The target was a putative DNA-binding protein, or possibly one domain of it: MKHPLDNKTVDWCEEEFKSHIAIFERFAKVIQVVRTTPVATTREVQKKALPDLSRRSVQRYIKELIDAGYLKRHEKKDPMGTRLYPTEKVNELLGGAA

The starting antibody Fv (numbered sequentially along each chain, with H: marking heavy, L: light, and target residues unprefixed): VH: EVKLLESGPGLVQPSQTLSLTCTVSGFSLTDYGVSWVRQPPGKGLEWIAAIYYDGDKDYNSALKSRLSINRDTSKSQVFLKMNSLQTEDTAIYFCTREHGLRGLDYWGPGTMVTVSS VL: DIQMTQSPPSLSASLGDKVTITCQASQDISIELAWYQQKPGKAPRQLIRYVTFLSLGTPSRFSGSGSGRDFSFSISNVASEDIASYYCLQNQVPFTFGAGTKLEIK

Predicted complex (target, then binder):
Amino acid sequence: MKHPLDNKTVDWCEEEFKSHIAIFERFAKVIQVVRTTPVATTREVQKKALPDLSRRSVQRYIKELIDAGYLKRHEKKDPMGTRLYPTEKVNELLGGAA
Amino acid sequence: EVKLLESGPGLVQPSQTLSLTCTVSGFSLTDYGVSWVRQPPGKGLEWIAAIYYDGDKDYNSALKSRLSINRDTSKSQVFLKMNSLQTEDTAIYFCTREHGLRGLDYWGPGTMVTVSS
Amino acid sequence: DIQMTQSPPSLSASLGDKVTITCQASQDISIELAWYQQKPGKAPRQLIRYVTFLSLGTPSRFSGSGSGRDFSFSISNVASEDIASYYCLQNQVPFTFGAGTKLEIK
């Protein structure tokens, strides 16, 4: 006789990995746009990296990358809006030349 | 330790203005946003307003014409004002912390606001 | 604005049951969905974010699934401490809670 737990599915584990991969892809797309766009603002990141997400959702991903040290904001007020640029941590992650 | 604490008048008359304060500690308002969420007695949760780490604001569209959210980052306080109160605005009002992908992760205990003659 | 249709509005279970609650968004919200628990007289507590990601301190018997517009939340092996109301929350266009599901134990 099988125990009830022997038939439990682990399909929720596969769903969890899908969410992790989706979030990773979003972070990767944001970093790539900021690295390759001369004037990278939240609007440019939204349009080029994450066009299916709202401006506020995009800002949440940007905030996480800033807090983790991958991106930083332009500290001076700028009439063209807040600019983003990659930090040295992006070069360390992606194998930049010394 | 992250803490949020709501304060307000308790009892207010219809047509008056509600003023609520959320006092925070254990984090900076320049790093984290704050949302207000209300819950009428026996009813569900309703998000009503947010002020984010960068000072940007959002309001529940049904309530927007009556709402104002502001903050004083040096005092670690967030303020919510709601004009033209009605009895239907009777609720527990919570403030809660918002940051990036962490969502609404820490909540105050809530303050009861009763709108009655 | 995004509406969240949560069902059922209430649910009665025996200890050890598996229960499932659903939320449907009025438009595609990808994976921008969280689940909250509120015990009587207490503030809400985040259980799950981004559909499947357990928040710190959430027991592994809680789970979530779905994407796009259709989302599910399940509790395996329901315990007495699970007596609460449960809410989904979308955070794509600021925030919208579902109407809630009250879980009672028989």

All structures and effects on binding were predicted by computer, not measured.

The first variant was H:D31P/H:G100S. H:Asp31 hydrogen-bonded to Lys63 through its backbone, while H:Gly100 grazed Arg60 and Glu64. The pair rendered the binder neither more nor less potent in the prediction. Proline kept the backbone bond, and serine packed against Arg60 and Glu64, hydrogen-bonding to the latter. Lost packing by H:Tyr53 and H:Leu101 may have offset this. The starting design remained the reference, the best design so far.

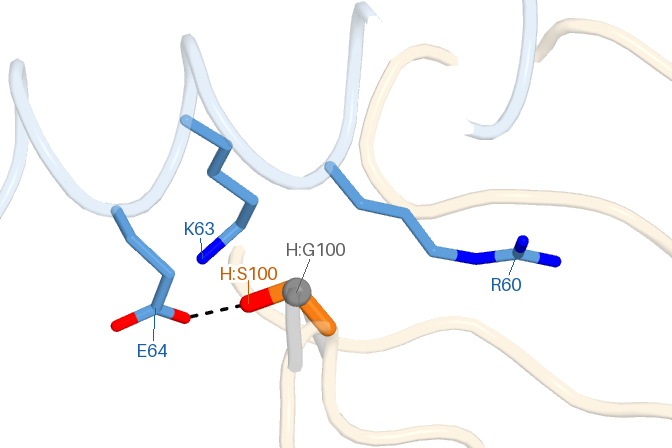
H:G100S beside Arg60, Lys63 and Glu64, with the old side chain gray, the new one orange and target residues blue. In every panel, a dashed line is a polar contact in that particular model; a bond that most other predictions lack is treated as absent in the text.

H:D31Y/L:E32I changed the same aspartate along with L:Glu32, which formed a salt bridge with Arg26 and a hydrogen bond with Tyr61. This was expected to weaken binding greatly, and no reliable complex emerged. Isoleucine can make neither polar interaction, a plausible cause, although the bulky tyrosine may have contributed.

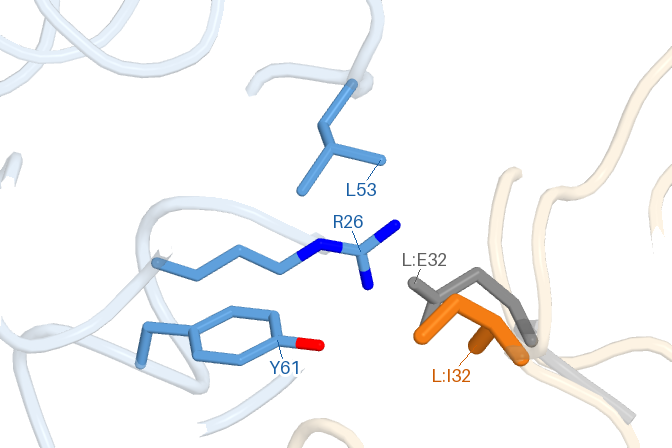
L:E32I near Arg26, Leu53 and Tyr61, overlaid on the reference pose.

In L:S30D/L:T52R, the outgoing serine hydrogen-bonded to Arg26 and the threonine rested against Glu15. The predicted outcome was a large loss of affinity, with no dependable binding position. Each new charge was opposite to that of its target neighbor, so charge pairing alone was a poor guide.

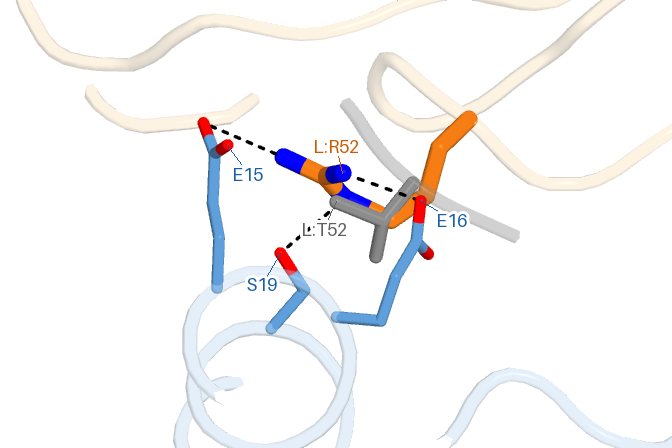
L:T52R with Glu15, Glu16 and Ser19.

H:L101R/H:R102A altered CDR-H3. H:Leu101 packed against Phe27, Arg60, Tyr61 and Glu64, and its backbone bonded to Glu64, which also formed a salt bridge with H:Arg102. Given these changes, the binder would likely bind far worse. Its placement became uncertain. Putting a charge against the aromatic rings may have been costly, but the removal of H:Arg102 was not tested separately.

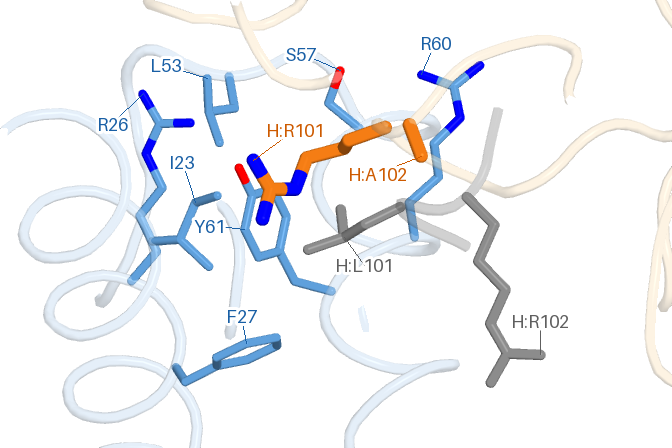
H:L101R/H:R102A overlaid on the reference pose, near Phe27, Arg60 and Tyr61.

H:E98D shortened the acid that formed a salt bridge with Arg60. In the model, this left the binder about as sticky toward the target as before. Aspartate held no steady contact, presumably for lack of reach, and the backbone bond from H:Leu101 to Glu64 disappeared. That salt bridge therefore seemed dispensable.

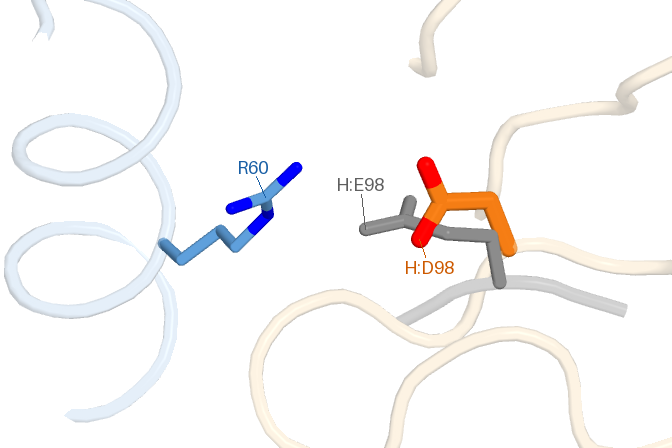
H:E98D and Arg60.

H:R102Y/L:Q92D replaced the arginine paired with Glu64 and a glutamine that packed on Leu53 and hydrogen-bonded to Asp52, Ser54 and Ser57. The changes were expected to leave affinity roughly intact. Tyrosine found no lasting partner, and a few contacts elsewhere lapsed, but aspartate retained bonds to Ser54 and Ser57. A shorter polar group apparently sufficed there, and the H:Arg102 salt bridge looked nonessential.

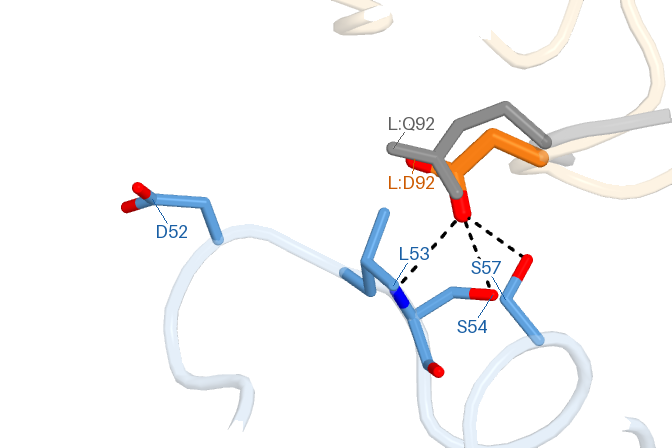
L:Q92D with Asp52, Leu53, Ser54 and Ser57.

Next came H:Y52R/L:N91R. H:Tyr52 lay against Arg56, while L:Asn91 packed on Arg60 and made backbone bonds to Ser57 and Arg60. The pair rendered the binder far less potent in the prediction, without a credible docked structure. Both new arginines would have faced target arginines, which suggested charge repulsion.

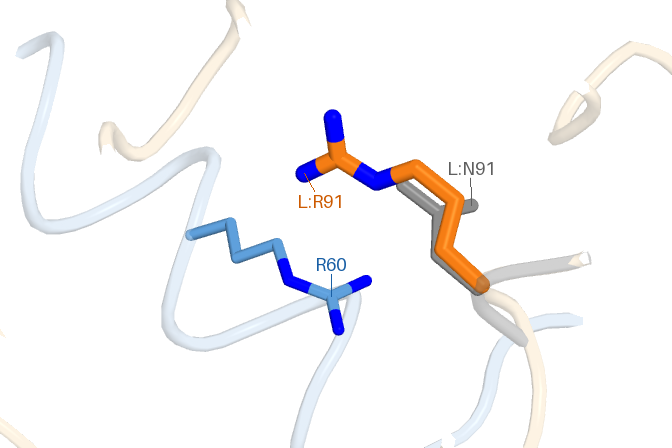
L:N91R and Arg60.

H:L101E/L:F95E replaced the leucine nestled by Phe27 and Tyr61 and a phenylalanine that only brushed Arg60. It was expected to weaken binding severely, and the model could not place the antibody with confidence. Glutamate at H:101 would have sat near both aromatic rings and the like-charged Glu64, a probable penalty, though the loss of L:Phe95 could also have mattered.

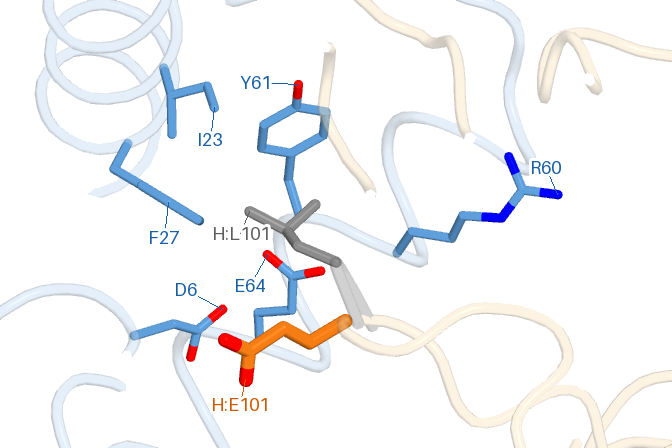
H:L101E near Ile23, Phe27, Arg60, Tyr61 and Glu64.

In H:Y53W/L:T52A, the original tyrosine packed against Lys63 and Arg73, and the threonine against Glu15. The predicted outcome was a gain of affinity. Tryptophan stayed on Lys63, while alanine touched both Glu15 and Glu16. A broader ring may have suited the lysine's hydrocarbon stem, or a smaller residue may have let CDR-L2 settle closer. Neither change was isolated, and both entered the new reference.

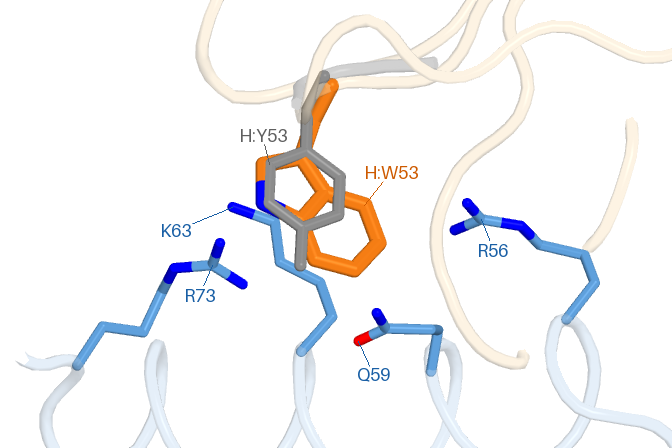
H:Y53W among Arg56, Gln59, Lys63 and Arg73.

L:L54R changed a leucine in marginal contact with Glu16. With it, the binder would likely bind no differently. Arginine packed on Trp12 and formed no salt bridge with Glu16, so its charge apparently added little. The reference kept leucine.

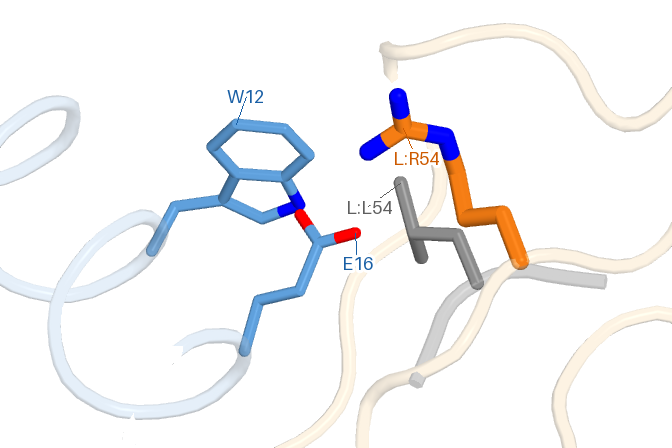
L:L54R with Trp12 and Glu16.

L:P94G removed a proline that skimmed Arg60. The modelled binder was about as sticky as the reference. Glycine made no persistent contact, suggesting that the proline ring contributed little directly, and the change was not kept.

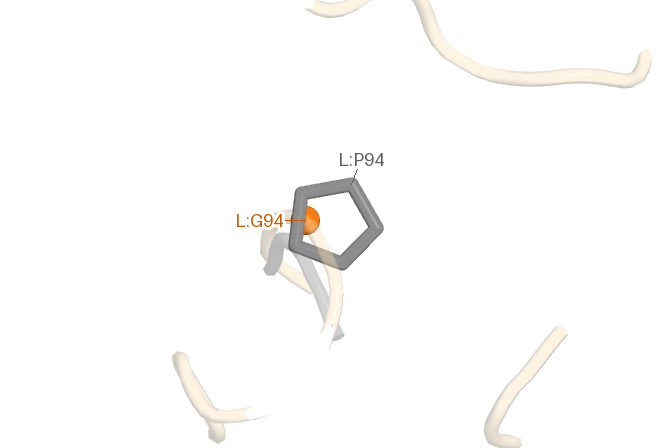
L:P94G, with no target residue close enough to be drawn.

H:E98L/L:P94L put leucines in place of that proline and the glutamate paired with Arg60. This was expected to lower affinity sharply, and it yielded no trustworthy complex. H:E98D had given up the salt bridge at little cost, so its loss alone was an unlikely explanation. Branched, nonpolar side chains may have fitted poorly around Arg60 or disturbed the loops.

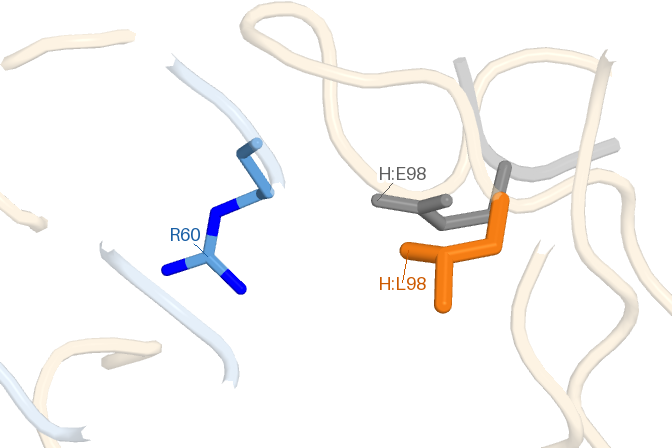
H:E98L and Arg60.

L:A52R replaced the alanine lying against Glu15 and Glu16. This single change rendered the binder much less potent in the prediction, leaving its position unresolved. Despite the neighboring acids, there was probably too little room for arginine where alanine and threonine had fitted. The same problem could have accounted for the result with L:S30D/L:T52R.

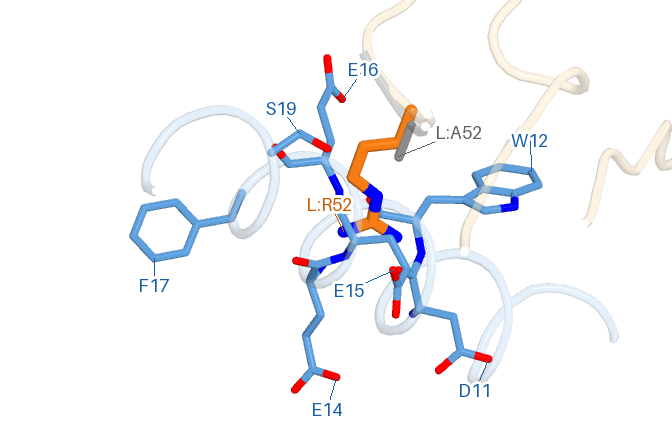
L:A52R overlaid on the reference pose, near Trp12, Glu15, Glu16 and Ser19.

L:S30H exchanged the serine that hydrogen-bonded to Arg26. It was expected to improve binding. Histidine instead bonded to the backbone of Asp52 and packed against Asp52 and Leu53, so its larger, polar ring probably helped by engaging this target loop. Elsewhere, H:Asp58 took over from H:Asp54 in a salt bridge with Arg56, and the L:Pro94 backbone gained a bond to Arg60. This variant became the reference.

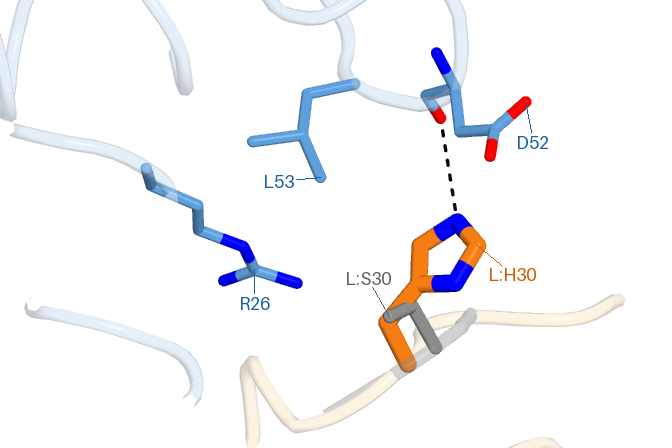
L:S30H with Arg26, Asp52 and Leu53.

L:F53I/L:L54W changed adjacent CDR-L2 residues. In the current reference, L:Phe53 packed against Ser19, His20 and Ile23, and L:Leu54 against Trp12. The predicted outcome was a gain of affinity. Isoleucine retained Ser19 and His20, tryptophan lay against Glu16, and L:Phe95 now packed on Arg60. Redistributing bulk may have fitted the target helix better, but the contacts offered no clear explanation. Both changes were carried forward.

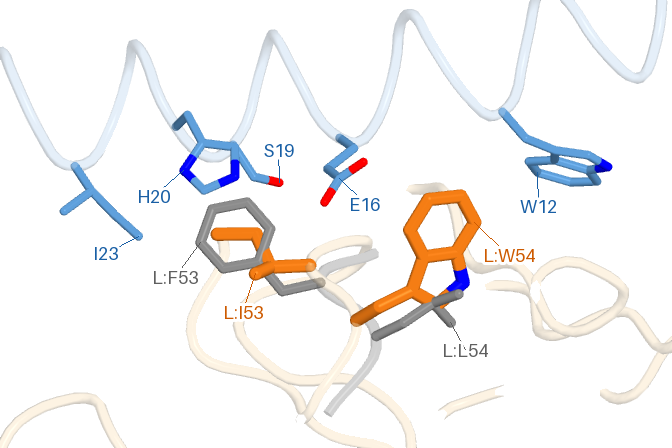
L:F53I/L:L54W alongside Trp12, Glu16, Ser19, His20 and Ile23.

H:L101Q/L:E32P replaced the leucine, which by now also touched Ile23, and the glutamate bound to Arg26 and Tyr61. Given this pair, the binder would likely bind far worse. Glutamine hydrogen-bonded to Ser57 but kept only Tyr61 of the leucine's packing partners, and proline hardly reached Arg26. H:His99 also lost Lys63 and Asp67. New contacts from H:Trp53 to Gln59 and L:Ile31 to Ala22 apparently could not make up for the lost nonpolar packing and polar bonds.

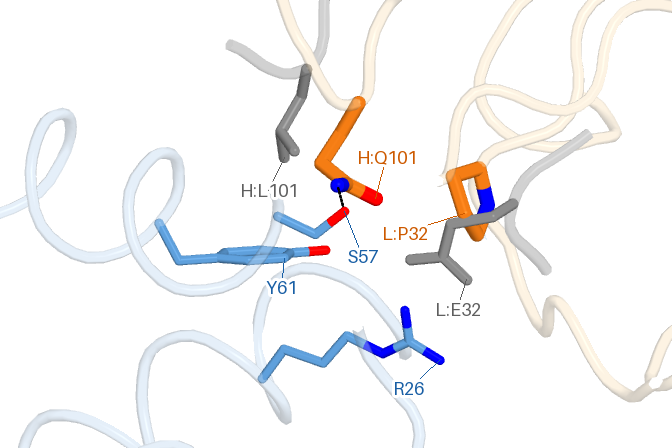
H:L101Q/L:E32P near Arg26, Ser57 and Tyr61, with the reference binder overlaid on the new pose.

The best design overall carried H:Y53W/L:S30H/L:T52A/L:F53I/L:L54W. It was predicted to bind far better than the starting antibody, and its interface was modelled with confidence.

Its sequence was: VH: EVKLLESGPGLVQPSQTLSLTCTVSGFSLTDYGVSWVRQPPGKGLEWIAAIYWDGDKDYNSALKSRLSINRDTSKSQVFLKMNSLQTEDTAIYFCTREHGLRGLDYWGPGTMVTVSS VL: DIQMTQSPPSLSASLGDKVTITCQASQDIHIELAWYQQKPGKAPRQLIRYVAIWSLGTPSRFSGSGSGRDFSFSISNVASEDIASYYCLQNQVPFTFGAGTKLEIK

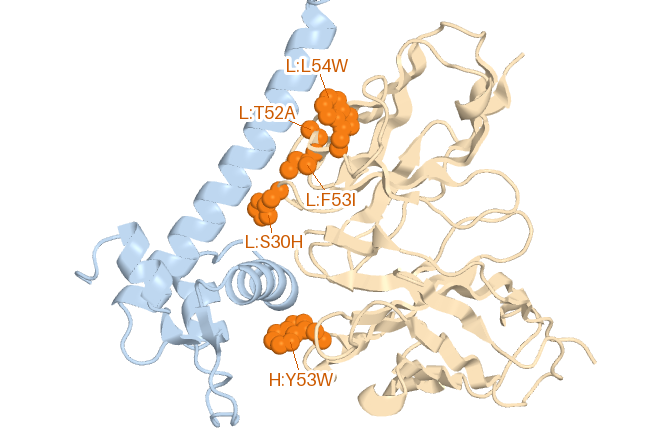
The whole final complex, with the target pale blue, the binder pale orange and side chains that differ from the start as orange spheres.

Taken together, the predictions favored a nonpolar leucine at H:101, against Ile23, Phe27 and Tyr61, and a glutamate at L:32, facing Arg26 and Tyr61. Every replacement of either accompanied a large predicted loss, though always alongside a second change. Arg55 and Arg56 were met by CDR-H2 aspartates, Asp67 by H:His99, and Ser54 and Ser57 by a polar residue at L:92. The salt bridges from H:98 and H:102 appeared less important.

The predicted gains came with histidine at L:30 against the Asp52 loop, tryptophan at H:53 over Lys63 together with a small residue at L:52, and isoleucine and tryptophan at L:53 and L:54 along the helix spanning Glu16 to His20. The predictions most clearly disfavored arginine at L:52. On the evidence of paired changes, they also argued against charged or polar residues at H:101, arginines facing Arg56 and Arg60, and leucines at H:98 and L:94.